A binder for this site on an HrpZ family harpin from Nocardia faces a mixed chemical problem. The surface is mostly helical, with nonpolar side chains lying among charged ones, so the binder has to cover the former without stranding the latter away from water. Everything here, structures and outcomes alike, is a computed prediction rather than an assay result.

Target sequence: MNYDDLVALNDPLEVGTRIAKAALDSQSDGTIESGEEREIAAKLVAWIIDQPPSVVPTPDDIARKSIELIIAEVTLTEITDKLRSGVMDRQERNRTEQGVRDAAEVMASKAKLSTTGATQAEITHAIQQGIEVLVDIYGGSS

Starting nanobody: DVQLQESGGGLVQAGGSLRLSCAASGSVDDFVVMGWWRQAPGKEREFVARIFINRFTQLADSVKGRFTISIDSAENTLALQMNRLKPEDTAVYYCFAQDLDKYWGQGTQVTVSS

Predicted starting complex, target first:
Amino acid sequence: MNYDDLVALNDPLEVGTRIAKAALDSQSDGTIESGEEREIAAKLVAWIIDQPPSVVPTPDDIARKSIELIIAEVTLTEITDKLRSGVMDRQERNRTEQGVRDAAEVMASKAKLSTTGATQAEITHAIQQGIEVLVDIYGGSS
Amino acid sequence: DVQLQESGGGLVQAGGSLRLSCAASGSVDDFVVMGWWRQAPGKEREFVARIFINRFTQLADSVKGRFTISIDSAENTLALQMNRLKPEDTAVYYCFAQDLDKYWGQGTQVTVSS
Repeated sequence: MNYDDLVALNDPLEVGTRIAKAALDSQSDGTIESGEEREIAAKLVAWIIDQPPSVVPTPDDIARKSIELIIAEVTLTEITDKLRSGVMDRQERNRTEQGVRDAAEVMASKAKLSTTGATQAEITHAIQQGIEVLVDIYGGSS
Repeated sequence: DVQLQESGGGLVQAGGSLRLSCAASGSVDDFVVMGWWRQAPGKEREFVARIFINRFTQLADSVKGRFTISIDSAENTLALQMNRLKPEDTAVYYCFAQDLDKYWGQGTQVTVSS
């Protein structure tokens, strides 16, 4: 995608819609269920709306937020068995979920994306690498 | 490239205390997890303690109640407070950090005499 073209729209919600579609399409192999896709899109829209009027998110900010949300939601789905196995108490489950979300933000911030426009391949790699790392850390692989 | 440097190791009598520190070249706030592993002579490296980005901690059962792990963001260091040390705590202690990649320190020797 071309970030200069997206900025020219002067419409952060339209920019968000296009970027979220690209990020979700990168996972078109069935990794994300349709209900989960709607929740991710809704969280992205809420995040854009909640930004202060003086701080308009760039297309790169939106791309990284989309990657973050997908990494977090898919990781939490992948480790659902561990979260609900009875090995963790409720407080530990809540901390694990928050830890996954906080870590997903770091993963997305460190993703290697082209500064003029993230490619589909870059988005796919960032999402898959982030999920793999966090499932290993929080999913109980040692 | 992240570099980790441990300090604070040494010789201490059983029942004593030591505080290990790990200085990181990257911000300690940007790691998903940091921690301490140790390796005693003739044994495999074993987990001691780790601290996650949300500052939740996990400790090995053998050190619970005696060791505390913490991050000092102002000093940009990871610390391990070791109290009520036992001879079986004798080992080389390694600092660990992970973001997209895993990073290890060179290790610091802790020796607990009886």

Numbering runs sequentially along each chain, not by an antibody scheme. All three binding loops, CDR1 to CDR3, touch the target at the start. Each variant is made from the baseline, the best design so far, and replaces it only when predicted to be better.

## R55->G in CDR2

With R55->G, predicted target binding is diminished. Binder R55 has no steady partner on the target, yet the glycine variant cannot be placed confidently. The contacts do not explain this.

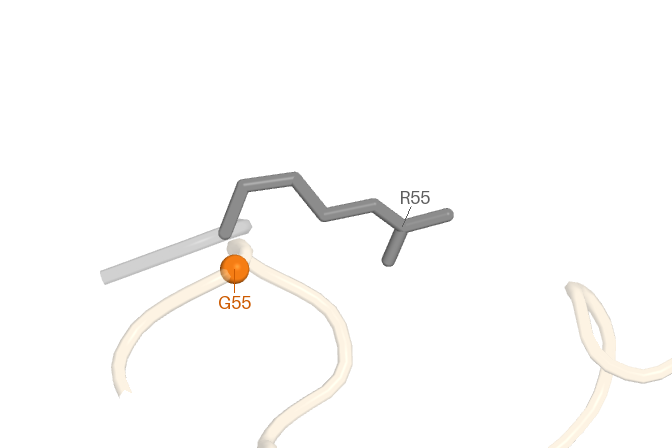
R55->G, with no target residue near enough to draw; close-ups show the old side chain in gray, the new in orange and target residues in blue. The close-ups each come from a single predicted structure, whose polar contacts are dashed; the description keeps to bonds found in a majority of the models.

## F52->L in CDR2

The F52->L variant gains a great deal of predicted affinity and becomes the baseline. Leucine rests against target I137 and Y138, just as phenylalanine does. Binder R50 now reaches target I137 too, while target K110 loses its backbone hydrogen bond with binder D30 and its salt bridge with binder D99. Perhaps a smaller but still substantial hydrophobic side chain lets the binder settle more comfortably on this patch.

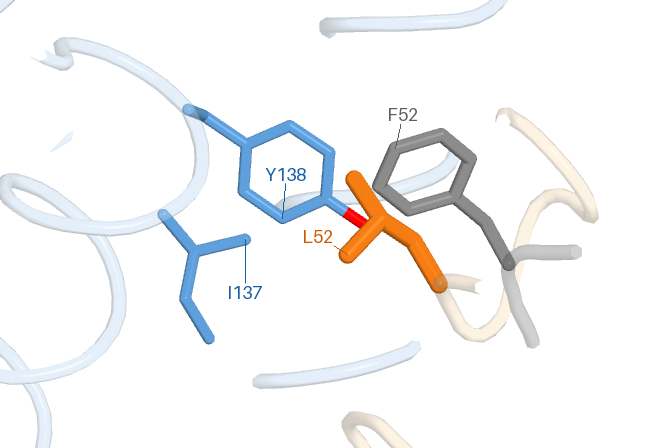
F52->L beside target I137 and Y138.

## I53->L in CDR2

As I read the prediction, I53->L is a loss for binding. Isoleucine covers target G99, D102 and A103, whereas leucine trades G99 for V106, farther along the helix. The polar links to target K110 return, but binder R50 leaves target I137, and binder N54 loses its hold on target G99 and the R95 backbone. The two side chains are isomers, so the position of the branch probably matters.

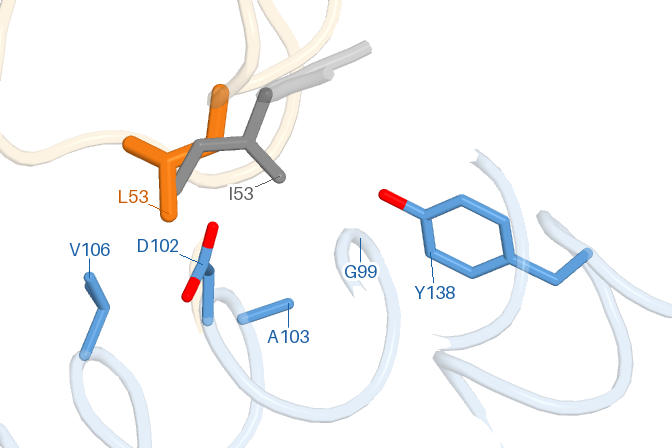
I53->L with target G99, D102, A103 and V106.

## N54->M in CDR2

On trying N54->M, modelled binding drops sharply. Binder N54 hydrogen bonds with target R95, using backbone atoms on both sides, and lies against target G99 and Y138. With methionine, no reliable pose emerges. Its longer, nonpolar side chain presumably cannot replace an amide that pairs with the target's backbone.

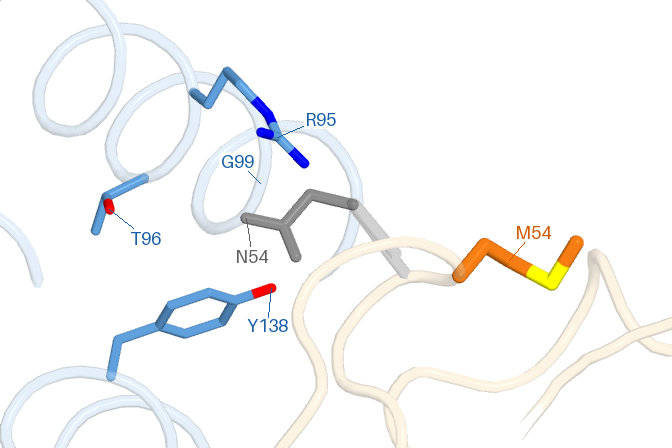
N54->M laid onto the baseline pose, near target R95, T96, G99 and Y138.

## V32->T in CDR1

In the modelled complex, the V32->T variant binds far less favorably than the baseline. Valine sits on target A103, V106 and M107, while the threonine variant has no confident placement. Threonine keeps roughly the same shape but exchanges a methyl for a hydroxyl, which is probably costly to bury among these nonpolar residues.

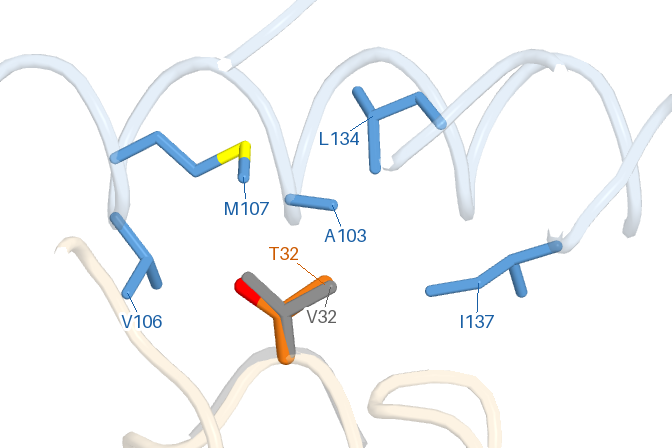
V32->T laid onto the baseline pose, near target A103, V106, M107, L134 and I137.

## L100->F in CDR3

With L100->F, predicted binding is enhanced, and the substitution is carried forward. Phenylalanine keeps leucine's contacts with target M107, A111, A126 and Q129, adds K110, and hydrogen bonds to Q129 through its own backbone. The broader ring seems to cover this surface better.

Elsewhere, binder R50 hydrogen bonds to the backbone of target I137, and binder D99 regains its salt bridge with target K110. In exchange, binder Q98 leaves target V133, and binder D101 loses a salt bridge with target K112.

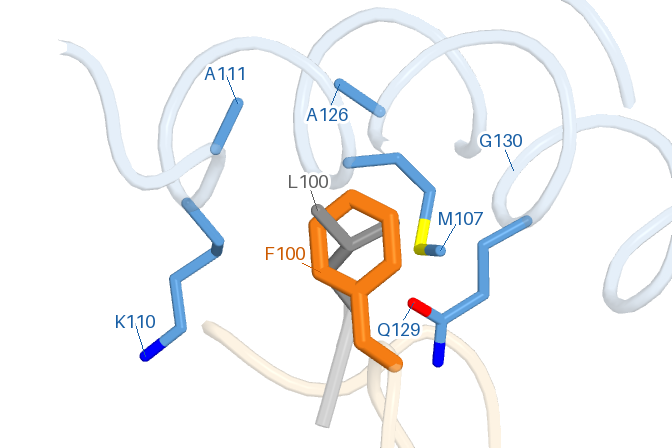
L100->F among target M107, K110, A111, A126 and Q129.

## N54->Q in CDR2

The N54->Q variant loses predicted affinity. Asparagine hydrogen bonds to the backbone of target R95 and touches target G99, but glutamine makes no lasting contact. Binder I53 also leaves target A103, although binder R55 gains a salt bridge with target D102. Together with the methionine result, this suggests that length matters here even when the amide is kept.

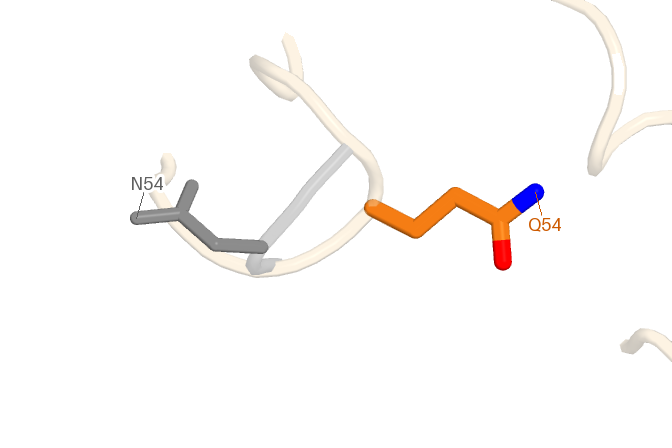
N54->Q, with the old binder laid onto the new pose and no target residue near enough to draw.

## R50->L in CDR2

I read R50->L as a large predicted loss for binding. Arginine hydrogen bonds to the backbone of target I137, while leucine finds no steady partner. A restored backbone hydrogen bond from binder D30 to target K110 does not compensate. Leucine apparently lacks the reach and the polar tip that this position uses.

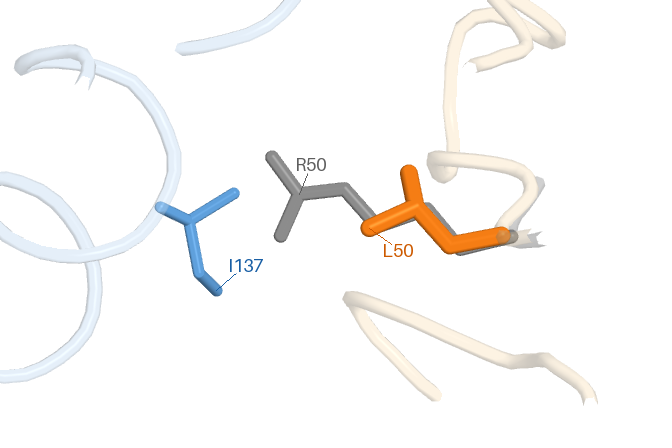
R50->L beside target I137.

## L52->G in CDR2

With L52->G in place, modelled binding falls steeply. Leucine presses on target I137 and Y138, whereas glycine only grazes Y138. Binder D30 again recovers its backbone bond to target K110. Removing the side chain probably leaves a gap, so of the three residues tried here, the middle size appears to fit best.

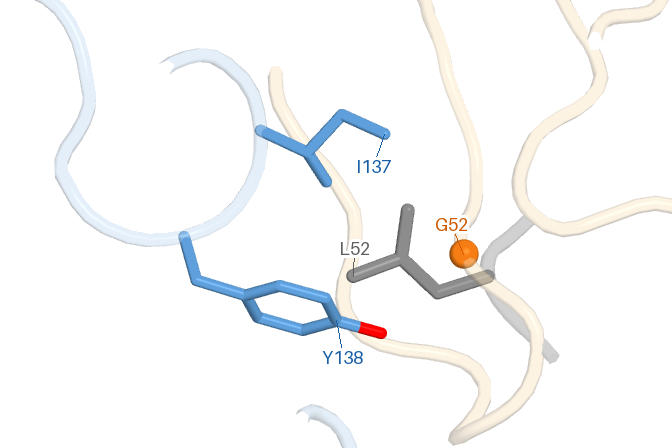
L52->G beside target I137 and Y138.

## D101->W in CDR3

In the computed complex, the D101->W variant binds more favorably than the baseline and replaces it. Aspartate merely brushes target Q129. Tryptophan hydrogen bonds to the backbone of target K110 and lies against target K112. An indole plausibly suits this spot because it offers both an NH donor and a flat face for lysine's carbon chain.

Other contacts shift as well. Binder R50 trades its bond to the target I137 backbone for a salt bridge with target D136, and binder I53 moves from target V106 to G99. Binder N54 adds a backbone hydrogen bond to target R95, while binder D99 loses its salt bridge with target K110.

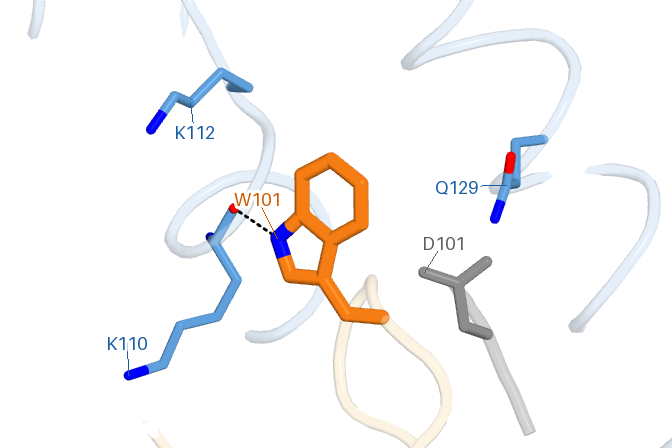
D101->W with target K110, K112 and Q129.

## D99->N in CDR3

With D99->N, predicted binding is diminished. Asparagine keeps aspartate's contact with target K110 and adds M107. Binder D30 forms a salt bridge with target K110, and binder V33 reaches target I137. However, CDR2 loses its newly gained links to target D136, G99 and R95. Negative charge near the lysine may help even without a direct salt bridge.

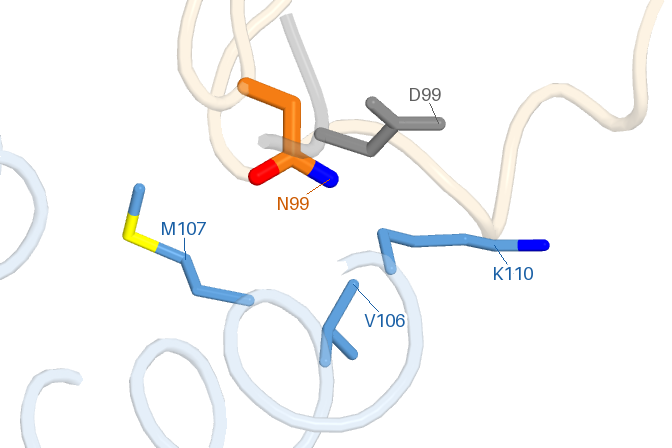
D99->N with target V106, M107 and K110.

## R55->I in CDR2

The R55->I variant loses a great deal of predicted affinity. Arginine only skims target R95, yet isoleucine, like glycine earlier, leaves the pose uncertain. Direct contacts again offer little explanation, though arginine might support the loop's shape or charge balance.

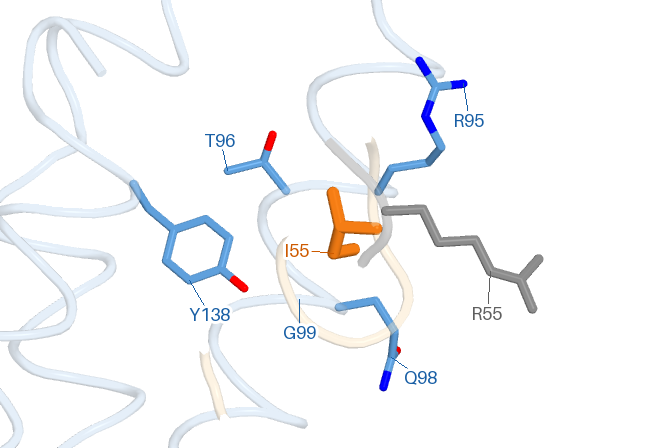
R55->I near target R95, T96, Q98, G99 and Y138.

## D99->Q in CDR3

The way I see it, D99->Q is a predicted loss for binding. Glutamine leans on target K110 as aspartate does, but binder W101 loses its hydrogen bond to that lysine's backbone. A longer, neutral side chain may disturb how CDR3 sits.

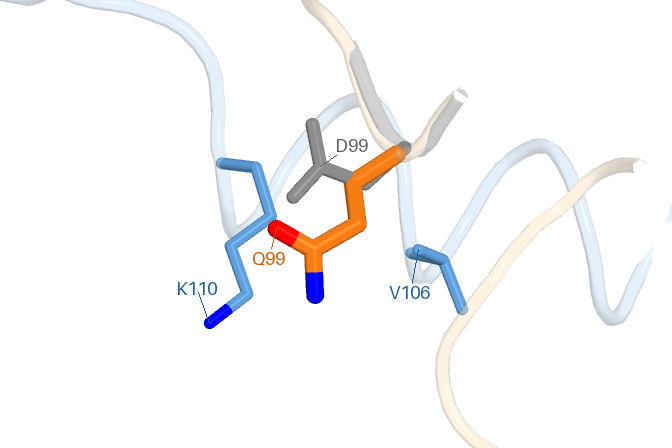
D99->Q beside target V106 and K110.

## D99->T in CDR3

On trying D99->T, modelled binding drops heavily. Threonine gives up target K110 and scarcely reaches target M107 and V133. Binder D30 pairs with the lysine instead, binder R50 and I53 revert to their contacts from before D101->W, and binder N54 loses its added bond to target R95. Every replacement tried here removes the charge, and threonine's branch near the backbone may add a further cost.

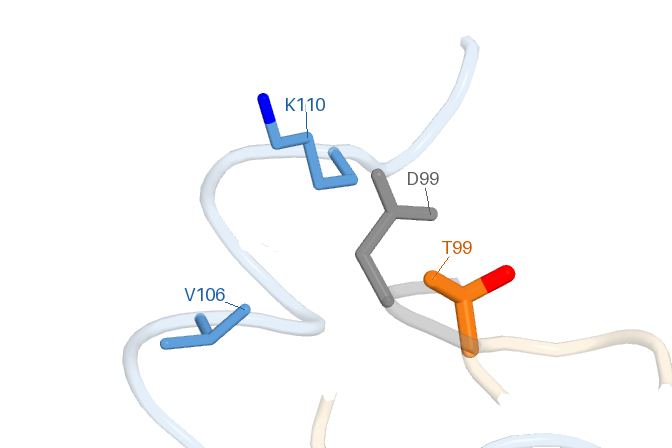
D99->T beside target V106 and K110.

## R50->K in CDR2

In the modelled complex, the R50->K variant binds far less favorably than the baseline. Arginine forms a salt bridge with target D136 and rests on target I137, while lysine holds neither. Binder N54, F56 and Q58 also lose contacts with target Y138, T96 and the I137 backbone, respectively. Positive charge alone seems insufficient, which points to arginine's reach and broad guanidinium group.

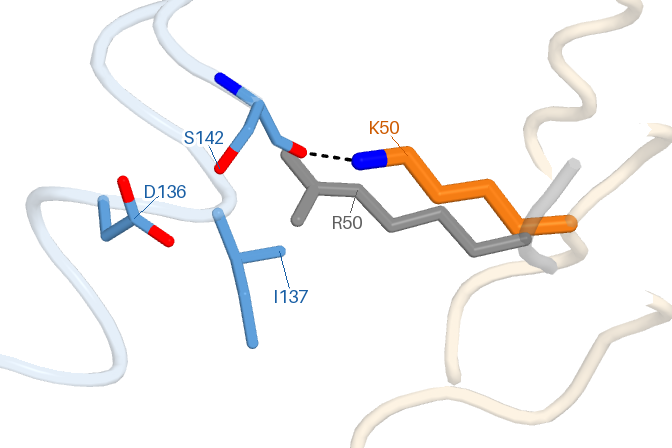
R50->K with target D136, I137 and S142.

## The resulting design

The best design carries F52->L, L100->F and D101->W. It is predicted to bind far better than the start, with a confidently modelled interface.

Final sequence: DVQLQESGGGLVQAGGSLRLSCAASGSVDDFVVMGWWRQAPGKEREFVARILINRFTQLADSVKGRFTISIDSAENTLALQMNRLKPEDTAVYYCFAQDFWKYWGQGTQVTVSS

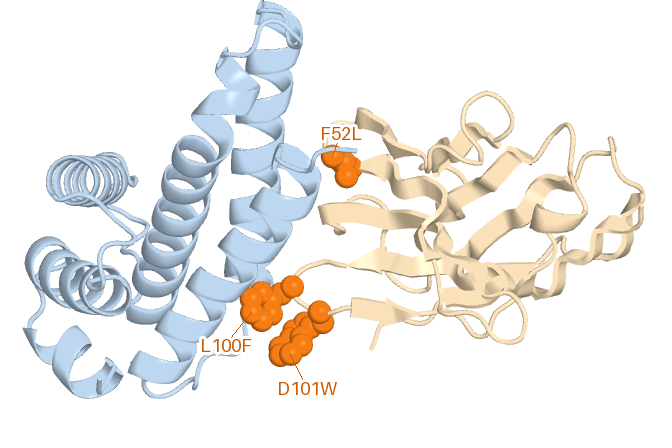
The whole final complex, with the target pale blue, the binder pale orange and side chains that differ from the start as orange spheres.

## What this target wants

The predictions favor well-fitted hydrophobic side chains on the binder: valine at 32 against target A103, V106 and M107, leucine at 52 against target I137 and Y138, and isoleucine at 53 over target G99, D102 and A103. In CDR3 they favor aromatics, with F100 spanning target M107, A111, A126 and Q129, and W101 beside target K110 and K112.

The preferred polar residues are just as specific: binder R50 for target D136 and I137, binder N54 for the target R95 backbone, and binder D99 next to target K110. Binder R55 is also favored, despite its scant contact.

The predictions argue against a hydroxyl at binder position 32, a missing or oversized side chain at 52, a longer one at 54 and a neutral one at 99. Even conservative swaps, such as lysine at 50 or leucine at 53, are expected to cost binding on this surface.